# Side-chain swaps in a nanobody against RuvA

The target was RuvA, a bacterial subunit of the Holliday junction branch migration complex.

Target sequence: MNSFIKGALIQKNPANVIVENNGMGYMLRISLSSYDMLPSSGENVTLYTFLSIKNEEVSIYGFSTEKEKALFLKLIEIPKVGPKTALSVFNAMTPGEFENAILIRNSSMIAKARGISKKIAETIILELSGRLSVDGMRITNDAYEALLALGFNQKDIDSVMKEVMETVEDKNDMESIVREALKRLR

Starting nanobody: QVQLQESGGGLVQAGGSLRLSCTTSGLTSSIYLMSWFRQAPGEEREFVGAIAVDDDYTDYADSVKGRFTISRDNAKNTFYLQMNSLKTEDTAVYYCAAREKGKGQGDYYADYWGQGTQVTVSS

Folding the sequences together gives this model.
Amino acid sequence: MNSFIKGALIQKNPANVIVENNGMGYMLRISLSSYDMLPSSGENVTLYTFLSIKNEEVSIYGFSTEKEKALFLKLIEIPKVGPKTALSVFNAMTPGEFENAILIRNSSMIAKARGISKKIAETIILELSGRLSVDGMRITNDAYEALLALGFNQKDIDSVMKEVMETVEDKNDMESIVREALKRLR
Amino acid sequence: QVQLQESGGGLVQAGGSLRLSCTTSGLTSSIYLMSWFRQAPGEEREFVGAIAVDDDYTDYADSVKGRFTISRDNAKNTFYLQMNSLKTEDTAVYYCAAREKGKGQGDYYADYWGQGTQVTVSS
Repeated sequence: MNSFIKGALIQKNPANVIVENNGMGYMLRISLSSYDMLPSSGENVTLYTFLSIKNEEVSIYGFSTEKEKALFLKLIEIPKVGPKTALSVFNAMTPGEFENAILIRNSSMIAKARGISKKIAETIILELSGRLSVDGMRITNDAYEALLALGFNQKDIDSVMKEVMETVEDKNDMESIVREALKRLR
Repeated sequence: QVQLQESGGGLVQAGGSLRLSCTTSGLTSSIYLMSWFRQAPGEEREFVGAIAVDDDYTDYADSVKGRFTISRDNAKNTFYLQMNSLKTEDTAVYYCAAREKGKGQGDYYADYWGQGTQVTVSS
């Protein structure tokens, strides 16, 4: 069951908010992606929540969407990725951009988040590839492996794949993905 | 239209200090975060720090925390990066950037960028 809080948004700033529910104020840590979706101060809000207890410190993490919370929970299962580091992903990119970065194996984009090295970004991609419920994800992984088998290195494939995925239609379509990538890799 | 112009870069000896300025124009009321990034030759662009436009929130990369301070002067429409105890690894082009609420997903880190100013720290 998802945890959430509903109440008046009493205070907001880019890193945290206070939500009042029945006379009690709750401080929640948020990402910039969630901040972008908040209403004006004084208005009612629903935030999805995750309670973290670490070193006797209690922290509540807040999310404007269930998708962001779900991705956050998957991230914190990964070694060396704690709640603060996982939240930093959504300071650097939206949940949708993160999913796309996994889909096309864009480790350089993920590594732009604070506290995430290129090695950690590669681990995130490895652990989460195939765990996202998106119909195109398996086809994209297969296309990626096909390009590797053709002898292109990962850096070159990464450099073209964002544009390729923005260009191709979402049908059929490992062959279309490979074809578009080959145009750009030549 | 939003314009960001960095200035104040130059050559400084290690251990020294330098203050960068970001002069802004055309900021809309929906711009809520000003940031500094840097990029060394052959490296990817790196977050340095950020300041909220309308409150006291600041944040810094671990590599600069305690040495760099972001501030603002609203009368001059200018944001500053004070860099103290400079090291040779701080050598980079420094960029001012702005993030706008509700603009969607522009650039990965920010929606508007300045042209950059070079900082070189010699030993």

Residues are numbered sequentially along each chain, not by an antibody scheme. All structures and binding changes here were predicted by computer, with nothing measured in a lab.

In the starting model, the nanobody's CDR1 and CDR2 loops covered a largely nonpolar patch formed by RuvA's Pro14, Ala15, Leu32 and Tyr35. CDR3 reached the target's Asp36 and Ala92, while the framework met its Arg114 and Lys118. Each variant was built on, and compared with, the incumbent, meaning the best design so far.

## Tyrosine in place of Gln105

Gln105, in the nanobody's CDR3, only grazed RuvA's Glu97. Tyrosine here was computed to be unfavorable, and the starting design stayed. The variant could not be placed reliably on the target, so its contacts offered no explanation.

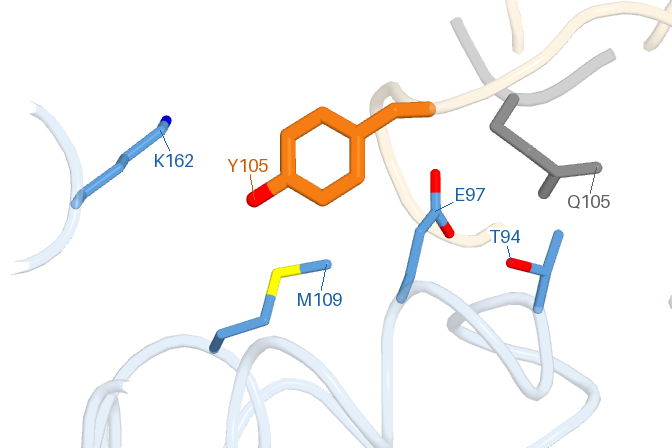
Tyrosine (orange) in place of Gln105 (gray), with RuvA's Thr94, Glu97, Met109 and Lys162 in blue. The close-ups each come from a single predicted structure, whose polar contacts are dashed; the discussion ignores those that don't recur across predictions.

## Histidine in place of Gly102, glutamate in place of Gln105

In CDR3, Gly102 lightly touched RuvA's Asp36, as Gln105 did its Glu97. Together, histidine at 102 and glutamate at 105 were computed to be strongly unfavorable and were dropped. No dependable binding geometry emerged. Glutamate may have been repelled by Glu97, or histidine may have crowded the loop, but the effects could not be separated.

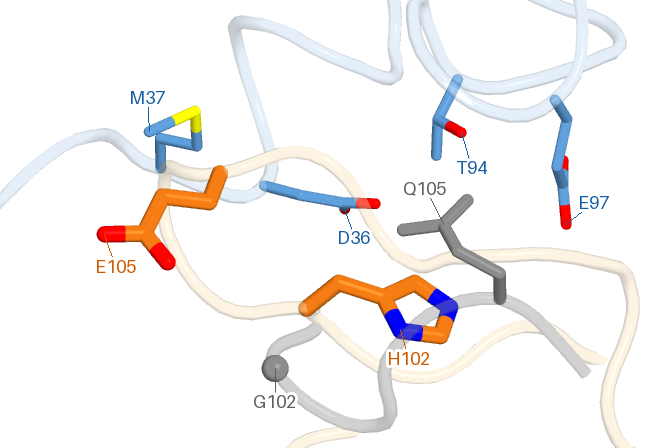
Histidine in place of Gly102 and glutamate in place of Gln105, laid onto the earlier pose with RuvA's Asp36, Met37, Thr94 and Glu97.

## Phenylalanine in place of Gln105, glycine in place of Asp107

Gln105 had only its glancing contact with RuvA's Glu97, and Asp107, also in CDR3, had no lasting partner. With phenylalanine and glycine in their respective places, the variant was computed to be favorable and became the incumbent.

Phe105 lay against the target's Leu32, Ser33, Met93 and Thr94, and its backbone hydrogen-bonded to Glu97. Gly107 formed a backbone-to-backbone hydrogen bond with RuvA's Ala92. The ring may have buried nonpolar surface while glycine let the loop draw closer, though neither swap can be credited alone.

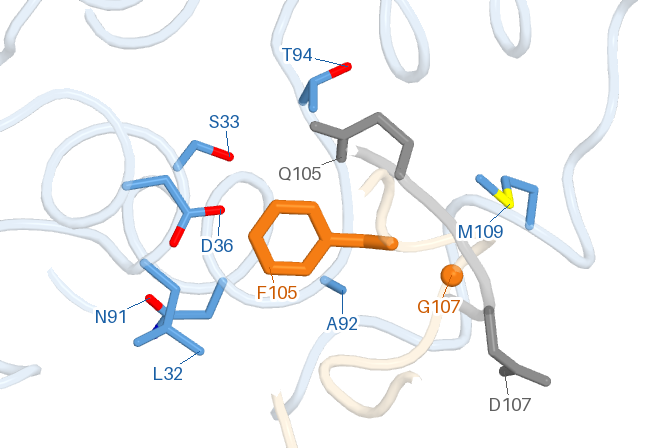
Phenylalanine in place of Gln105 and glycine in place of Asp107, with the old binder laid onto the new pose near RuvA's Leu32, Ser33, Ala92 and Thr94.

## Arginine in place of Gly106

The backbone of Gly106, in CDR3, hydrogen-bonded to RuvA's Glu97. Swapping in arginine was computed to be strongly unfavorable, so the incumbent stood. The complex became uncertain despite the prospect of a salt bridge, perhaps because the loop needed glycine's small size or backbone freedom.

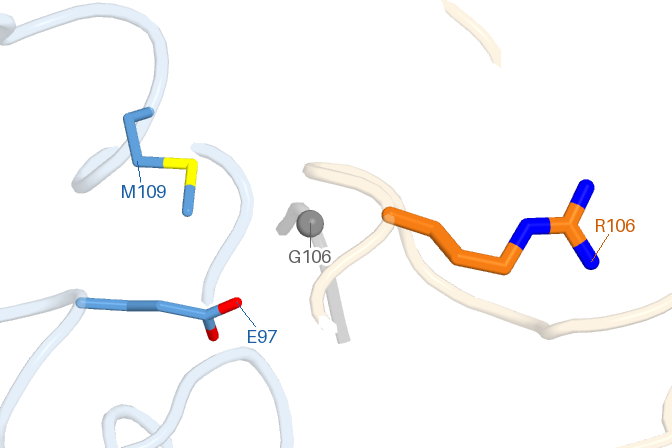
Arginine in place of Gly106, laid onto the earlier pose with RuvA's Glu97 and Met109.

## Lysine in place of Tyr32

Tyr32, in CDR1, rested against RuvA's Pro14, Leu32 and Tyr35 and hydrogen-bonded to its Asp36. The lysine variant was computed to be strongly unfavorable and was set aside. It had no trustworthy position on the target. Lysine could in principle pair with Asp36, but it probably made a poor substitute for a flat ring on nonpolar surface.

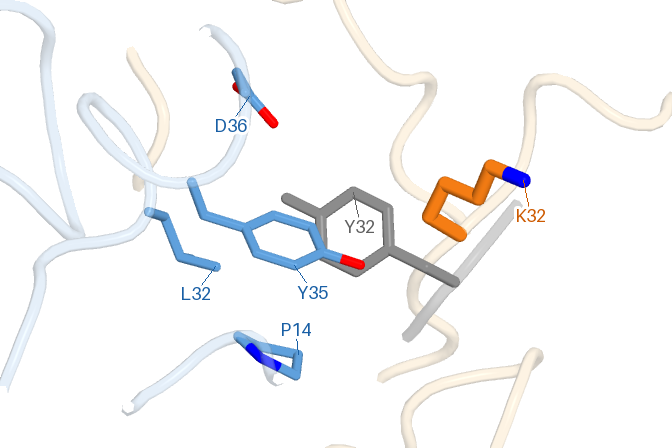
Lysine in place of the nanobody's Tyr32, with RuvA's Pro14, Leu32, Tyr35 and Asp36.

## Serine in place of Tyr32

Serine carries a hydroxyl, like the tyrosine that bonded to RuvA's Asp36, on a much smaller side chain. This swap was computed to be unfavorable, and Tyr32 remained. The binding geometry was again unresolved. Both substitutions suggested that the ring's packing and reach mattered.

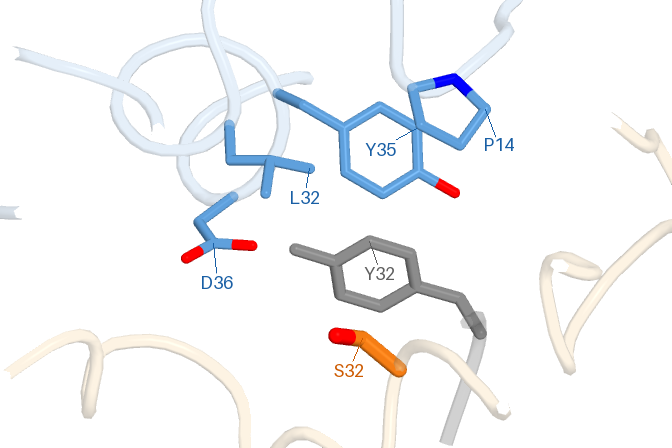
Serine in place of the nanobody's Tyr32, with RuvA's Pro14, Leu32, Tyr35 and Asp36.

## Leucine in place of Gly107

Gly107 joined the CDR3 backbone to that of RuvA's Ala92 through a hydrogen bond. Leucine there was computed to be strongly unfavorable and was discarded. The model settled on no clear arrangement, possibly because a bulky side chain kept the backbones apart.

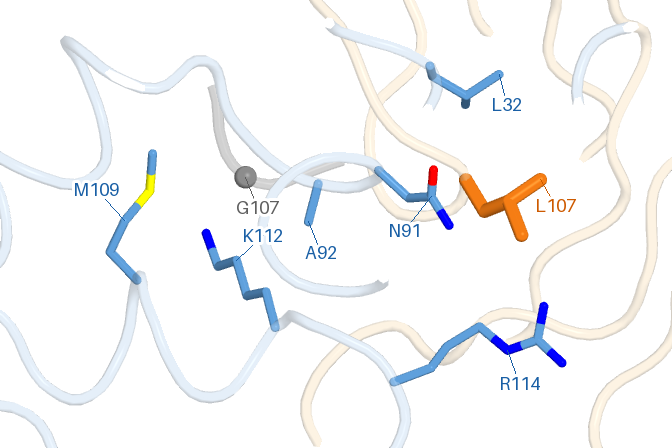
Leucine in place of Gly107, laid onto the earlier pose near RuvA's Asn91, Ala92, Met109 and Lys112.

## Serine in place of Tyr57

From CDR2, Tyr57 covered RuvA's Asn13, Pro14 and Ala15. Shrinking it to serine was computed to be strongly unfavorable, leaving the incumbent unchanged. No reliable complex was predicted. Aromatic rings stack well on proline, and serine probably left that surface uncovered.

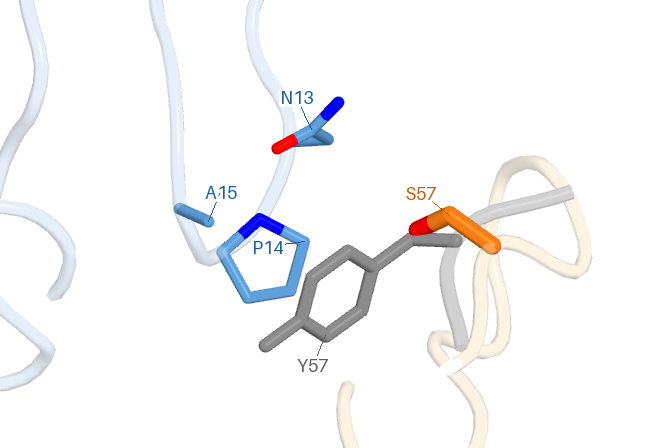
Serine in place of Tyr57, laid onto the earlier pose with RuvA's Asn13, Pro14 and Ala15.

## Isoleucine in place of Asp59

The framework residue Asp59 formed a salt bridge with RuvA's Arg114. With isoleucine there, the variant was computed to be strongly unfavorable and went no further. Its placement was uncertain, plausibly because a nonpolar side chain could not balance the arginine's charge.

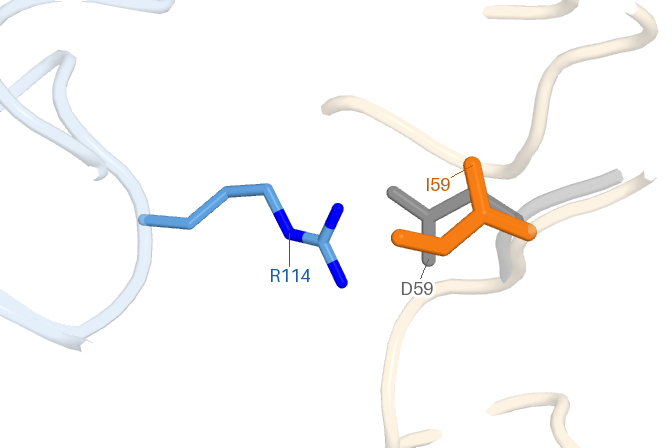
Isoleucine in place of Asp59, laid onto the earlier pose with RuvA's Arg114.

## Glycine in place of Tyr109

In the incumbent, CDR3's Tyr109 leaned on RuvA's Leu32 and Asn91. Cutting it back to glycine was computed to be favorable, and the swap was carried forward.

Gly109 only brushed the target's Leu32, Asn91 and Ala92, and the nanobody's Ala52 lost contact with RuvA's Pro14. Reduced packing did not explain the gain, although removing the ring may have let CDR3 settle more easily.

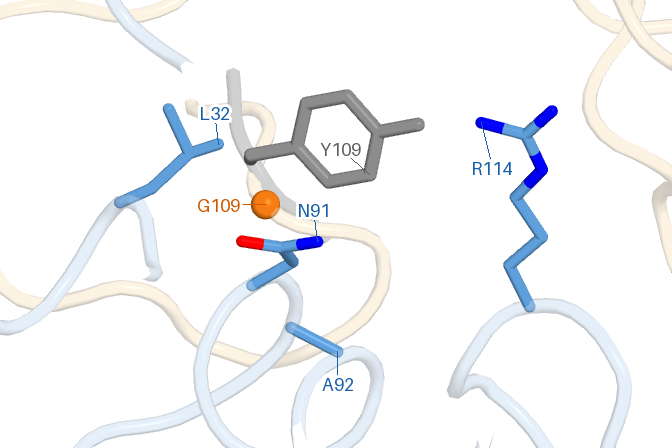
Glycine in place of Tyr109, with RuvA's Leu32, Asn91, Ala92 and Arg114.

## Phenylalanine in place of Gly107, isoleucine in place of Gly109

Gly107 held its backbone bond to RuvA's Ala92, while Gly109 skimmed the same region. Phenylalanine at 107 with isoleucine at 109 was computed to be strongly unfavorable, so both glycines stayed. The variant lacked a convincing fit. Crowding was a likely cause, consistent with the leucine result at 107, but either swap could have been responsible.

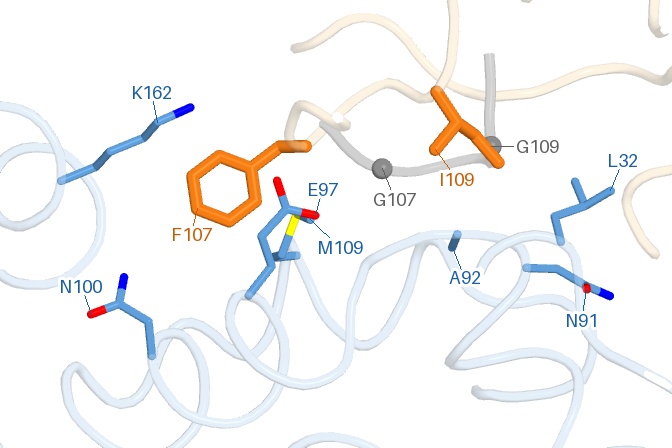
Phenylalanine in place of Gly107 and isoleucine in place of Gly109, with RuvA residues including Leu32, Asn91, Ala92 and Glu97.

## Leucine in place of Asp59, asparagine in place of Gly104

Asp59 paired with RuvA's Arg114, and CDR3's Gly104 just reached its Glu97. Changing them to leucine and asparagine was computed to be strongly unfavorable, and neither swap was kept. No contacts could be assigned with confidence. Given the isoleucine result at 59, the missing salt bridge was the likeliest cause, though asparagine may have contributed.

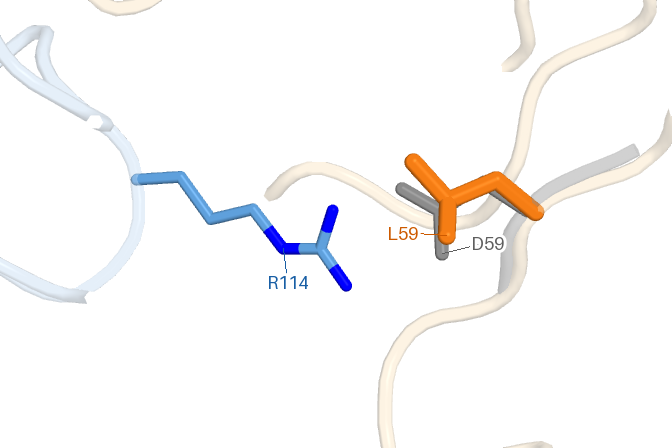
Leucine in place of Asp59, laid onto the earlier pose with RuvA's Arg114.

## Phenylalanine in place of Leu33

Leu33, in CDR1, nestled against RuvA's Pro14 and Leu32. The larger phenylalanine was computed to be unfavorable, and the incumbent held.

The ring kept both partners. Elsewhere, the nanobody's Ala52 regained RuvA's Pro14, while Phe105 lost the target's Ser33. Extra bulk may have shifted how the loops sat.

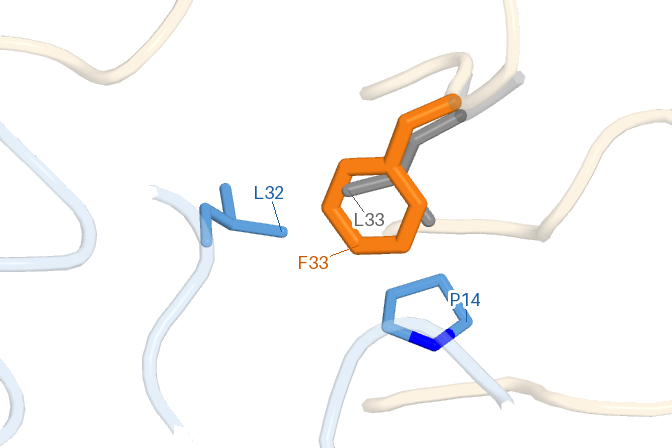
Phenylalanine in place of Leu33, with RuvA's Pro14 and Leu32.

## Valine in place of Leu33

Valine is a carbon shorter than the leucine that spanned RuvA's Pro14 and Leu32. The swap was computed to be unfavorable, so leucine was retained.

Val33 touched Pro14 but no longer reached Leu32, and the nanobody's Ala52 again picked up Pro14. With larger and smaller residues both faring worse, this position appeared to select for size and shape.

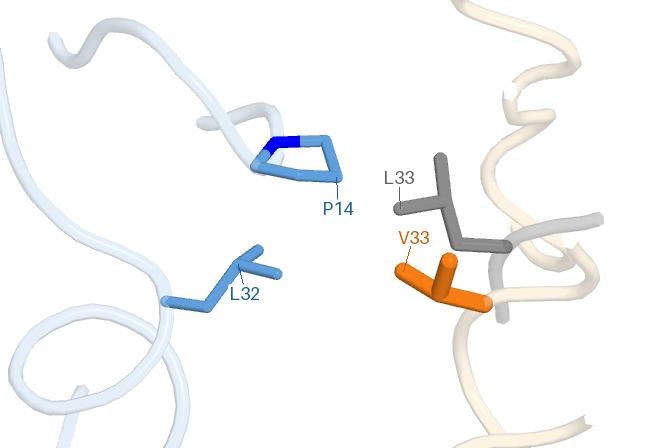
Valine in place of Leu33, with RuvA's Pro14 and Leu32.

## Glutamine in place of Glu100

Glu100, in CDR3, made no persistent contact with RuvA. Its neutral counterpart, glutamine, was computed to be favorable and gave a new incumbent.

Gln100 also lacked a steady partner, and Phe105 lost its packing against the target's Leu32, Ser33 and Asn91. The contacts did not account for the improvement. Removing a charge may have altered the loop's shape or its longer-range electrostatics.

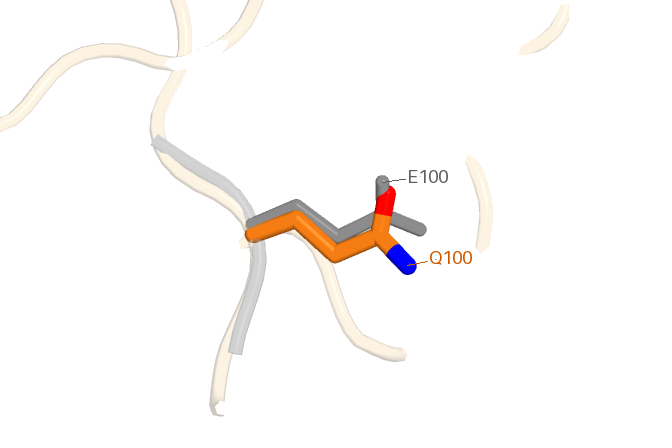
Glutamine in place of Glu100, with no RuvA residue close enough to be drawn.

## The final design

The best design overall was: QVQLQESGGGLVQAGGSLRLSCTTSGLTSSIYLMSWFRQAPGEEREFVGAIAVDDDYTDYADSVKGRFTISRDNAKNTFYLQMNSLKTEDTAVYYCAARQKGKGFGGYGADYWGQGTQVTVSS

It carried glutamine in place of Glu100, phenylalanine in place of Gln105, and glycines in place of Asp107 and Tyr109, all in CDR3. Against the start, it was computed to be strongly favorable, with a confidently predicted interface.

The loop's contacts had shifted along the way. Gly109 now made the backbone bond to RuvA's Ala92, and the backbones of Gly102 and Gly106 bonded to the target's Asp36 and Lys112, respectively. The nanobody's Tyr108 also lay against Lys112.

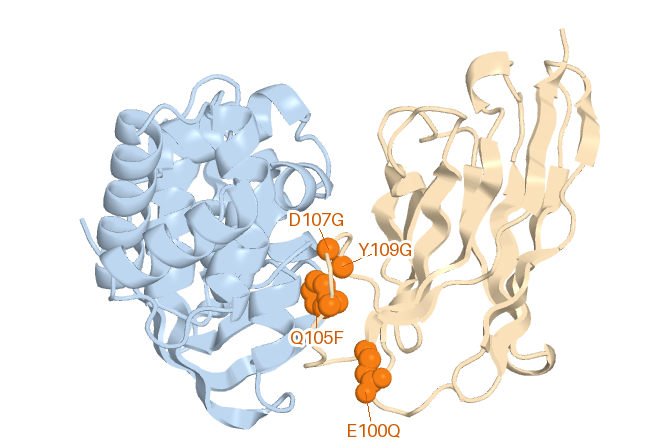
The final complex, with RuvA in pale blue, the nanobody in pale orange and side chains that differ from the start as orange spheres.

## What RuvA wants from a binder

Around RuvA's Pro14 and Leu32, the predictions favored aromatic rings at nanobody positions 32 and 57 and a medium-sized leucine at 33. They also favored an acid, Asp59, opposite the target's Arg114. The nanobody's Phe47 and Tyr60 met that arginine too, and its Arg99 and Lys101 met RuvA's Asp36, but these positions were never varied.

Near the target's Ala92 and Glu97, the predictions favored a glycine-rich CDR3 that hydrogen-bonded through its backbone, along with neutral glutamine at 100. Phe105 rested on RuvA's Met93, though its benefit was seen only together with Gly107.

The computed results argued against bulk at binder positions 106 and 107, removing the ring at 32 or 57, resizing Leu33, and trading Asp59 for a nonpolar residue.